# Mutational analysis of a minibinder against an XRE family transcriptional regulator from Lactobacillaceae

Target sequence: MFIHMETNNKAETIKSWLANHRDLETQGSLAKHFGRSTTFVNLSLNKRMTTKGAESLVTEIYEYLHEKYGI

Starting binder sequence: GESEEEKRAKRIEIKIEMIRMAKEFLQEFIYQVRKNNLSPTNARILLKRFAKDLMKEFVKAIRKAAEGGGGGGEGEDEAEAAAALAAAEQ

Structure prediction before any mutation:
Amino acid sequence: MFIHMETNNKAETIKSWLANHRDLETQGSLAKHFGRSTTFVNLSLNKRMTTKGAESLVTEIYEYLHEKYGI
Amino acid sequence: GESEEEKRAKRIEIKIEMIRMAKEFLQEFIYQVRKNNLSPTNARILLKRFAKDLMKEFVKAIRKAAEGGGGGGEGEDEAEAAAALAAAEQ
Repeated sequence: MFIHMETNNKAETIKSWLANHRDLETQGSLAKHFGRSTTFVNLSLNKRMTTKGAESLVTEIYEYLHEKYGI
Repeated sequence: GESEEEKRAKRIEIKIEMIRMAKEFLQEFIYQVRKNNLSPTNARILLKRFAKDLMKEFVKAIRKAAEGGGGGGEGEDEAEAAAALAAAEQ
């Protein structure tokens, strides 16, 4: 339960940040960076995919944006 | 090291995750076909894209199991991944 709430908060933070920084990153550019499809990134960020792989991807994206952009 | 019980539990967990992933991909495919009123041609294109994405995730899951498990059940896991992908493509 708590892990889902933390991942959900990360997903919302990522989506809000992307909406305001389209010149820096998009779901497509993140998909390319992580070697994943844009479809899978989109489903993971919108909580339409709830597997451990999707939750892990959301965490990886968050850590990448945090390290690179300070989000 | 991991015990035999831990290796088996990890393999079972990965198999459960792959089945759940295939189910969720199929549900999303059906949702998008209905929501967007896709033609049969466009639905086939979407299905092929989803199957490719699912295969990428299966390969990652199988590689994780092989790295941790020492390889004893790798062929069976790959066969299950292929079967799940084929079912998702229907």

All structures and changes in binding described here were computed rather than measured.

Design 1. E17→T shortened and neutralized a glutamate in binder helix 1. Its contacts were unknown, as the starting binder had no reliable placement on the target. Under this mutation, the predicted interface became weaker. The variant was also poorly placed, so no structural cause could be assigned.

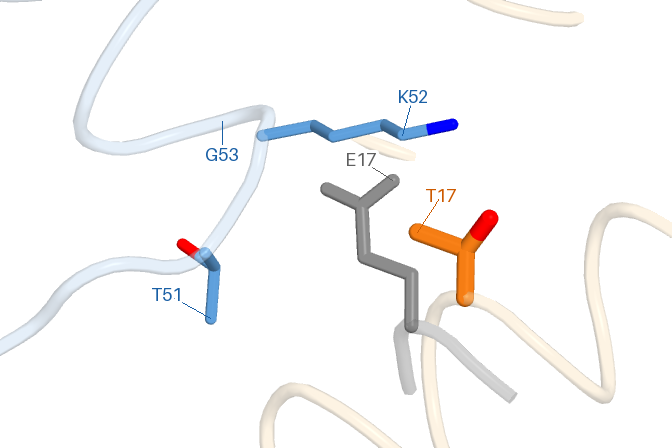
E17→T near target T51, K52 and G53, with the old side chain in gray, the new one in orange and target residues in blue. Only one of the repeated predictions is pictured each time, with dashes for its possible hydrogen bonds; the discussion ignores those that don't recur across predictions.

Design 2. E28→A/E57→R removed an acid from helix 1 and reversed a charge in helix 2, both at sites without known partners. For this variant, the computed strength of binding shrank. Its position on the target remained uncertain.

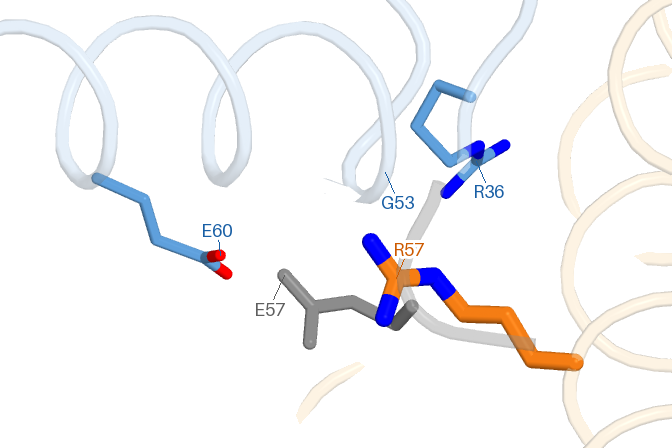
E57→R with target R36, G53 and E60, the old binder laid onto the new pose.

Design 3. E28→G/L85→V put a flexible glycine in helix 1 and a β-branched residue in helix 3, again with no parental contacts to consult. The pair amounted to a downgrade in predicted binding. No dependable pose emerged, although both new residues generally suit helices less well than those they replaced.

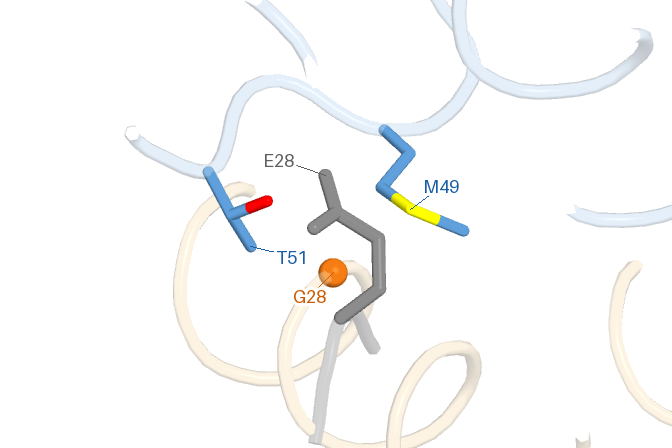
E28→G with target M49 and T51, the old binder laid onto the new pose.

Design 4. M21→I/E57→Q introduced branching in helix 1 and exchanged an acid for its amide in helix 2. Neither original residue had an assignable partner. The variant looked like a worse binder than the parent in the prediction, and its unsettled pose offered no explanation.

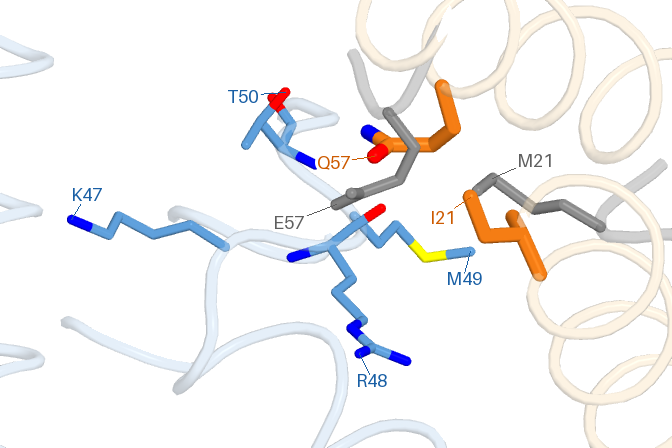
M21→I/E57→Q with target K47, R48, M49 and T50, the old binder laid onto the new pose.

Design 5. E28→I alone made this helix 1 site, whose contacts were still undefined, hydrophobic. The modelled interface after the mutation was less stable. Isoleucine did not establish a pose, and the starting sequence remained the parent.

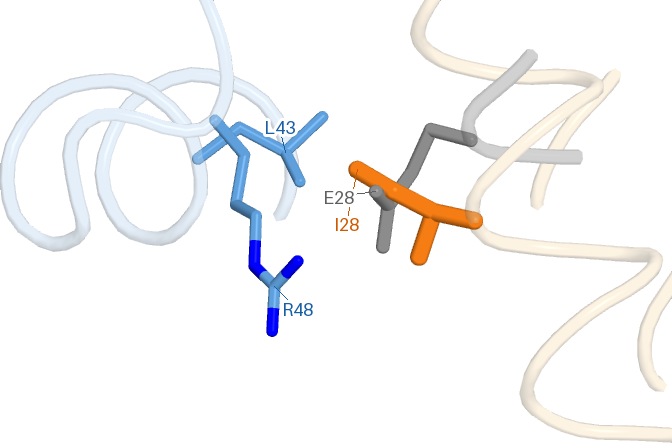
E28→I near target L43 and R48.

Design 6. Y31→R replaced a helix 1 aromatic, which had no known contacts, with a long cation. The mutation greatly improved predicted binding and was carried forward. The binder now took a well-defined position, with helices 1 and 2 against the target and R31 lying along target R48. Arginines can stack despite their like charges, but this contact alone did not readily explain so large a gain.

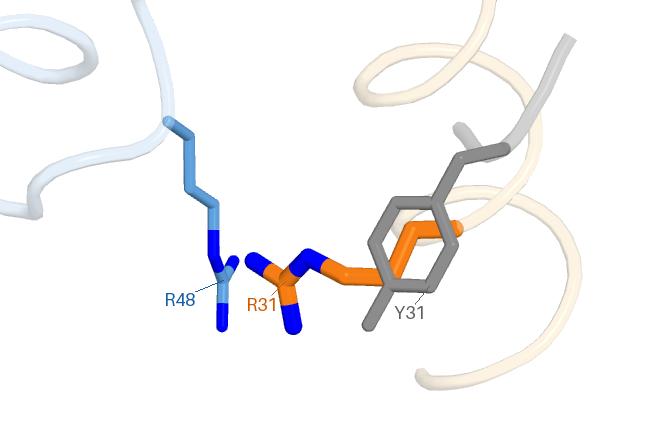
Y31→R beside target R48.

Design 7. R49→Y/E57→R altered two helix 2 residues. Binder R49 had no persistent partner, whereas E57 formed a salt bridge with target R36, hydrogen-bonded to S37 and its backbone, and packed against F40. Under these mutations, the predicted interface became far weaker, and the defined pose was lost. Placing a cation opposite target R36 was a likely cause, although the tyrosine may have contributed.

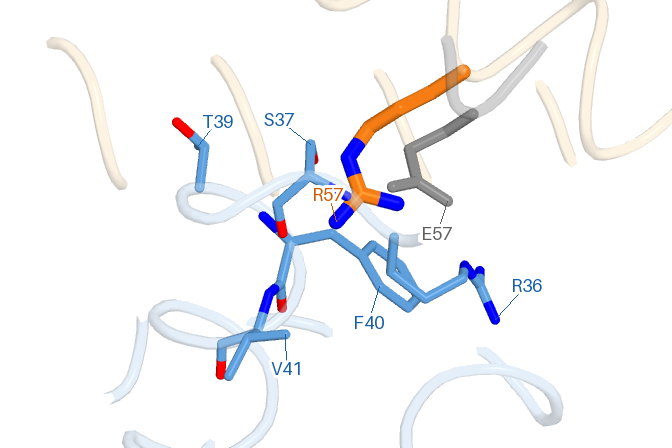
E57→R near target R36, S37 and F40, the variant laid onto the earlier design's pose.

Design 8. F25→V/R31→N shortened two helix 1 side chains. Binder F25 had packed against target T39, F40, L43 and M49, and R31 against target R48. For this variant, computed binding strength fell sharply, and no reliable placement remained. Valine was probably too small to cover that largely hydrophobic patch, but the mutation of R31 could also have been responsible.

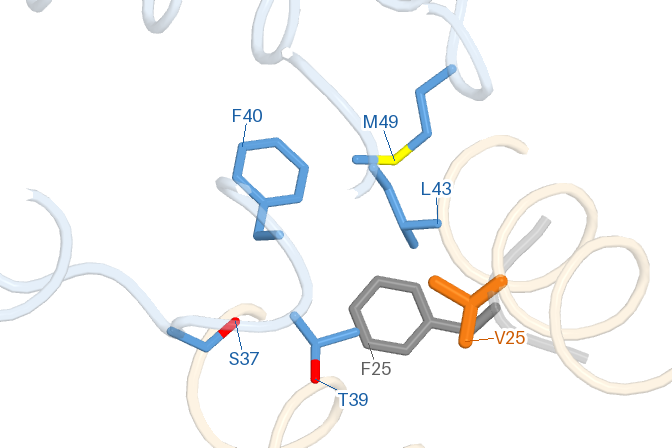
F25→V near target T39, F40, L43 and M49.

Design 9. E17→G/F50→L removed a helix 1 side chain that rested on target T51 and shrank a helix 2 aromatic that rested on target T39. The pair was a major downgrade to predicted binding and left the pose undefined. Lost packing or a glycine-weakened helix could each have accounted for this.

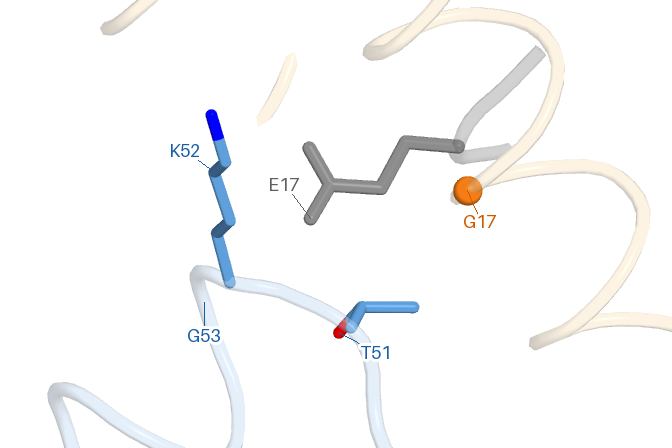
E17→G near target T51, K52 and G53.

Design 10. F25→R/K56→H put a charge in place of the binder ring that contacted target T39, F40, L43 and M49, and replaced a helix 2 lysine lying against target R36 and S37. In the prediction, the variant looked like a far worse binder than the parent. It could not be placed with confidence. Arginine presumably suited the nonpolar patch poorly, though histidine's share was unresolved.

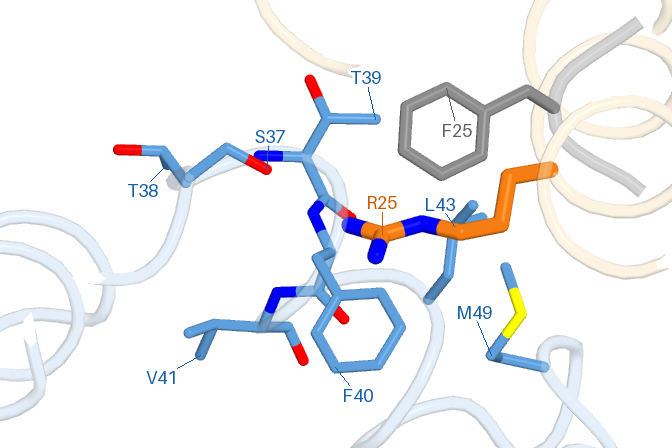
F25→R near target T39, F40, L43 and M49, the variant laid onto the earlier design's pose.

Design 11. F25→I/E28→S kept binder position 25 hydrophobic and shortened E28, which had packed on target L43 and formed a salt bridge with R48. The modelled interface after these mutations was much less stable, with no settled pose. Every F25 replacement had now fared badly, suggesting a need for its broad ring, although each came with a second mutation.

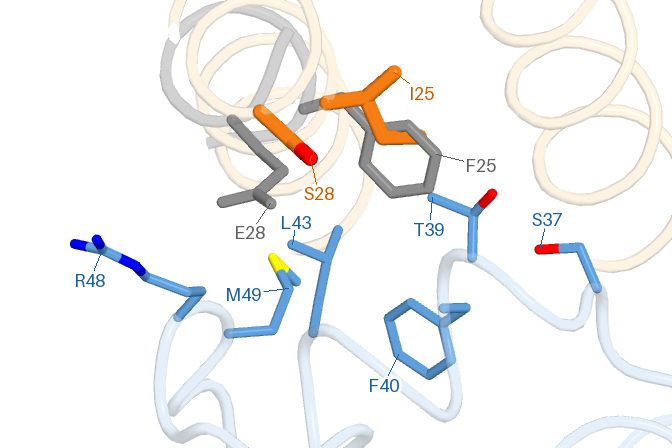
F25→I/E28→S near target F40, L43, R48 and M49.

Design 12. R49→Q/K56→G removed two positive charges from helix 2. Only K56 had steady contacts, with target R36 and S37. The pair severely impaired predicted binding, and the pose again became uncertain. Glycine may have cost both packing and helix stability, but an effect of the glutamine could not be excluded.

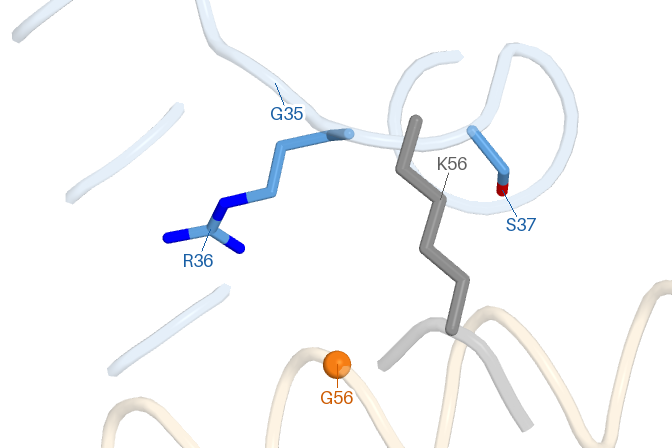
K56→G near target G35, R36 and S37.

Design 13. E17→M/K56→M substituted methionine for binder residues that touched target T51 and target R36 and S37, respectively. Under these mutations, the predicted interface became weaker. M56 preserved the lysine's packing and binder E57 gained packing on target S37, but M17 had no steady partner. Binder E13 also lost its salt bridge to target K52, and binder E24 its hydrogen bonds to target T50. The losses pointed tentatively to a loosening of helix 1.

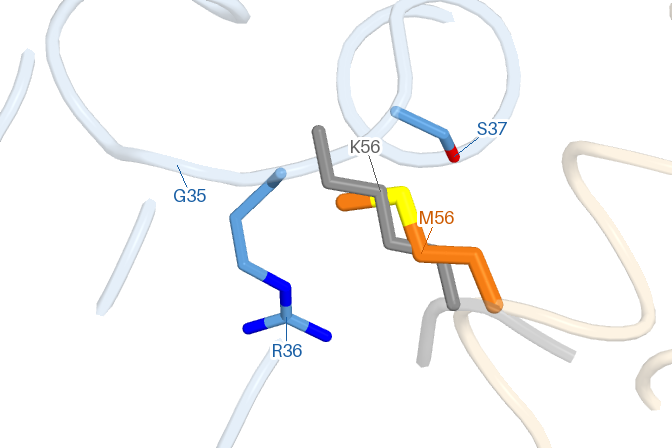
K56→M near target G35, R36 and S37.

Design 14. E57→D/K60→Y shortened the binder acid paired with target R36 and replaced a helix 2 lysine that packed against the same arginine despite their like charges. For this variant, computed binding strength grew markedly, and it became the parent. D57 retained the glutamate's contacts and added packing on target S37, while Y60 lay against R36. Binder E17 gained a hydrogen bond to target T51, and E24 traded its bonds to target T50 for a salt bridge with R48. The bridge from binder E13 to target K52 was lost. Exchanging repulsion for aromatic packing on R36 plausibly helped, though the aspartate's contribution was not isolated.

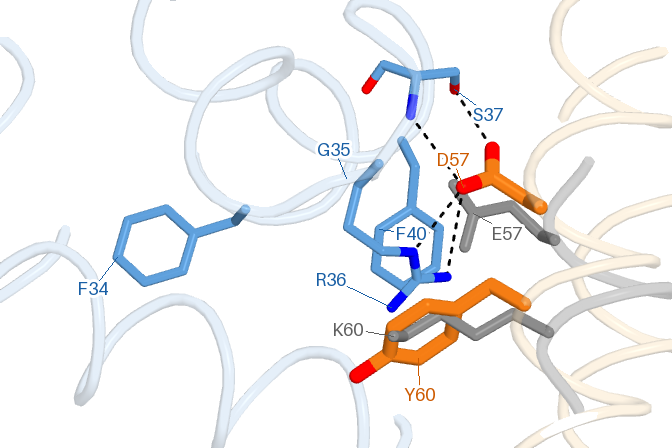
E57→D/K60→Y near target R36, S37 and F40.

Design 15. Y60→D replaced the binder ring on target R36 with a short acid. The mutation was a large downgrade to predicted binding. D60 made no lasting contact, and helix 1 lost interactions with target R48, T51 and G53, despite added packing by binder F25 and R31. Reach and packing surface therefore seemed to matter more here than a complementary charge.

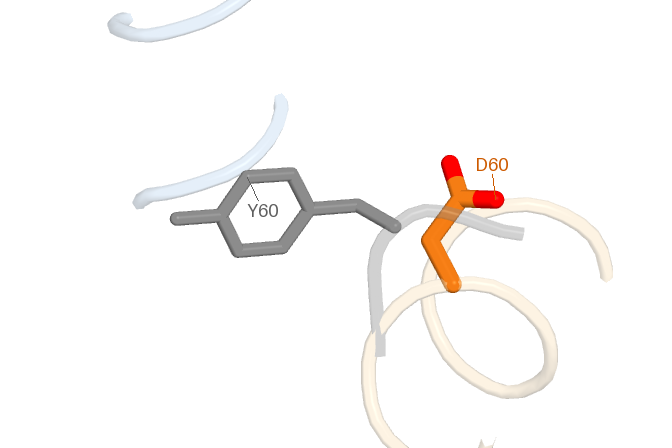
Y60→D, the old binder laid onto the new pose, with no target residue close enough to be drawn.

Design 16. E24→Q/R49→K neutralized a helix 1 acid that bridged to target R48 and packed on M49, and exchanged a helix 2 arginine without steady contacts for lysine. The variant looked like a better binder than the parent in the prediction, and both mutations were kept. Q24 gave up the salt bridge but stayed on target M49 and hydrogen-bonded to T50 and its backbone. Binder K49 hydrogen-bonded to target T39, while F25 and R31 regained packing on target M49 and R48, respectively. The added hydrogen bonds may have outweighed the lost bridge, with neither mutation separable from the other.

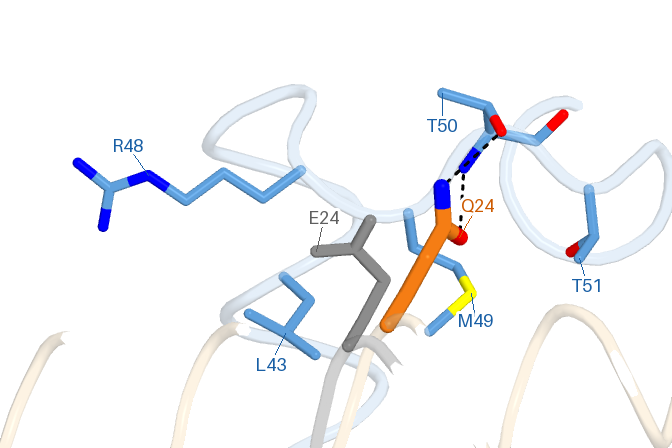
E24→Q near target R48, M49 and T50.

Design 17. K56→F/E78→V replaced the binder lysine on target R36 and S37 with a rigid ring, and a helix 3 acid without steady contacts with valine. The modelled interface after these mutations was far less stable and had no dependable pose. Phenylalanine may have fitted this polar loop less well than a flexible chain, or valine may have disturbed the binder itself.

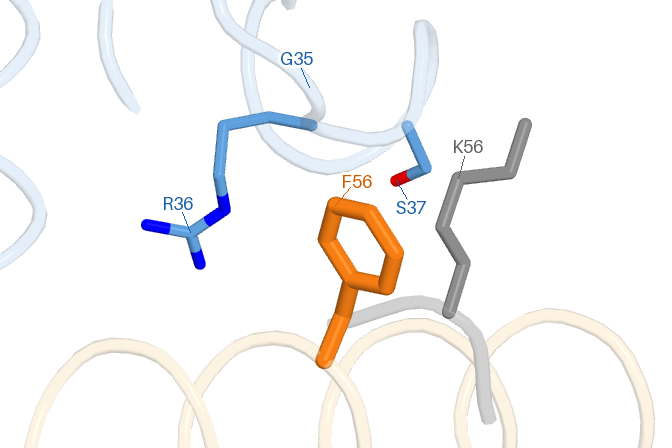
K56→F near target G35, R36 and S37.

Design 16 was the best overall. It carried E24→Q/Y31→R/R49→K/E57→D/K60→Y and had a confidently modelled interface, with predicted binding far above that of the starting binder.

Final binder sequence: GESEEEKRAKRIEIKIEMIRMAKQFLQEFIRQVRKNNLSPTNARILLKKFAKDLMKDFVYAIRKAAEGGGGGGEGEDEAEAAAALAAAEQ

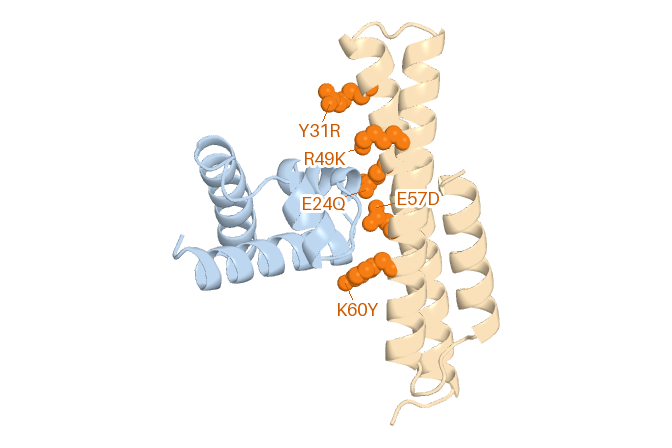
The final complex, with the target in pale blue, the binder in pale orange and side chains that differ from the start as orange spheres.

The predictions favored a hydrophobic center with polar contacts on either side. Binder F25, supported by M21 and F50, covered the patch formed by target T39, F40, L43 and M49, with binder K49 and D53 hydrogen-bonding to T39. Target R36 and S37 were best met by an acid at binder position 57, an aromatic at 60 and a long, flexible side chain at 56. Target R48 was flanked by binder E28 and R31, the arginine being the only mutation that gave a large predicted gain when tested alone. Along the target loop from T50 to G53, the preferred binder residues were Q24, R20, E17 and E13, the last forming a salt bridge with target K52 in the final model.

The predictions disfavored a short acid at binder position 60. Less certainly, because the evidence came from paired mutations, they also disfavored replacing F25 or K56, placing a cation at 57, and introducing glycine into the contacting helices.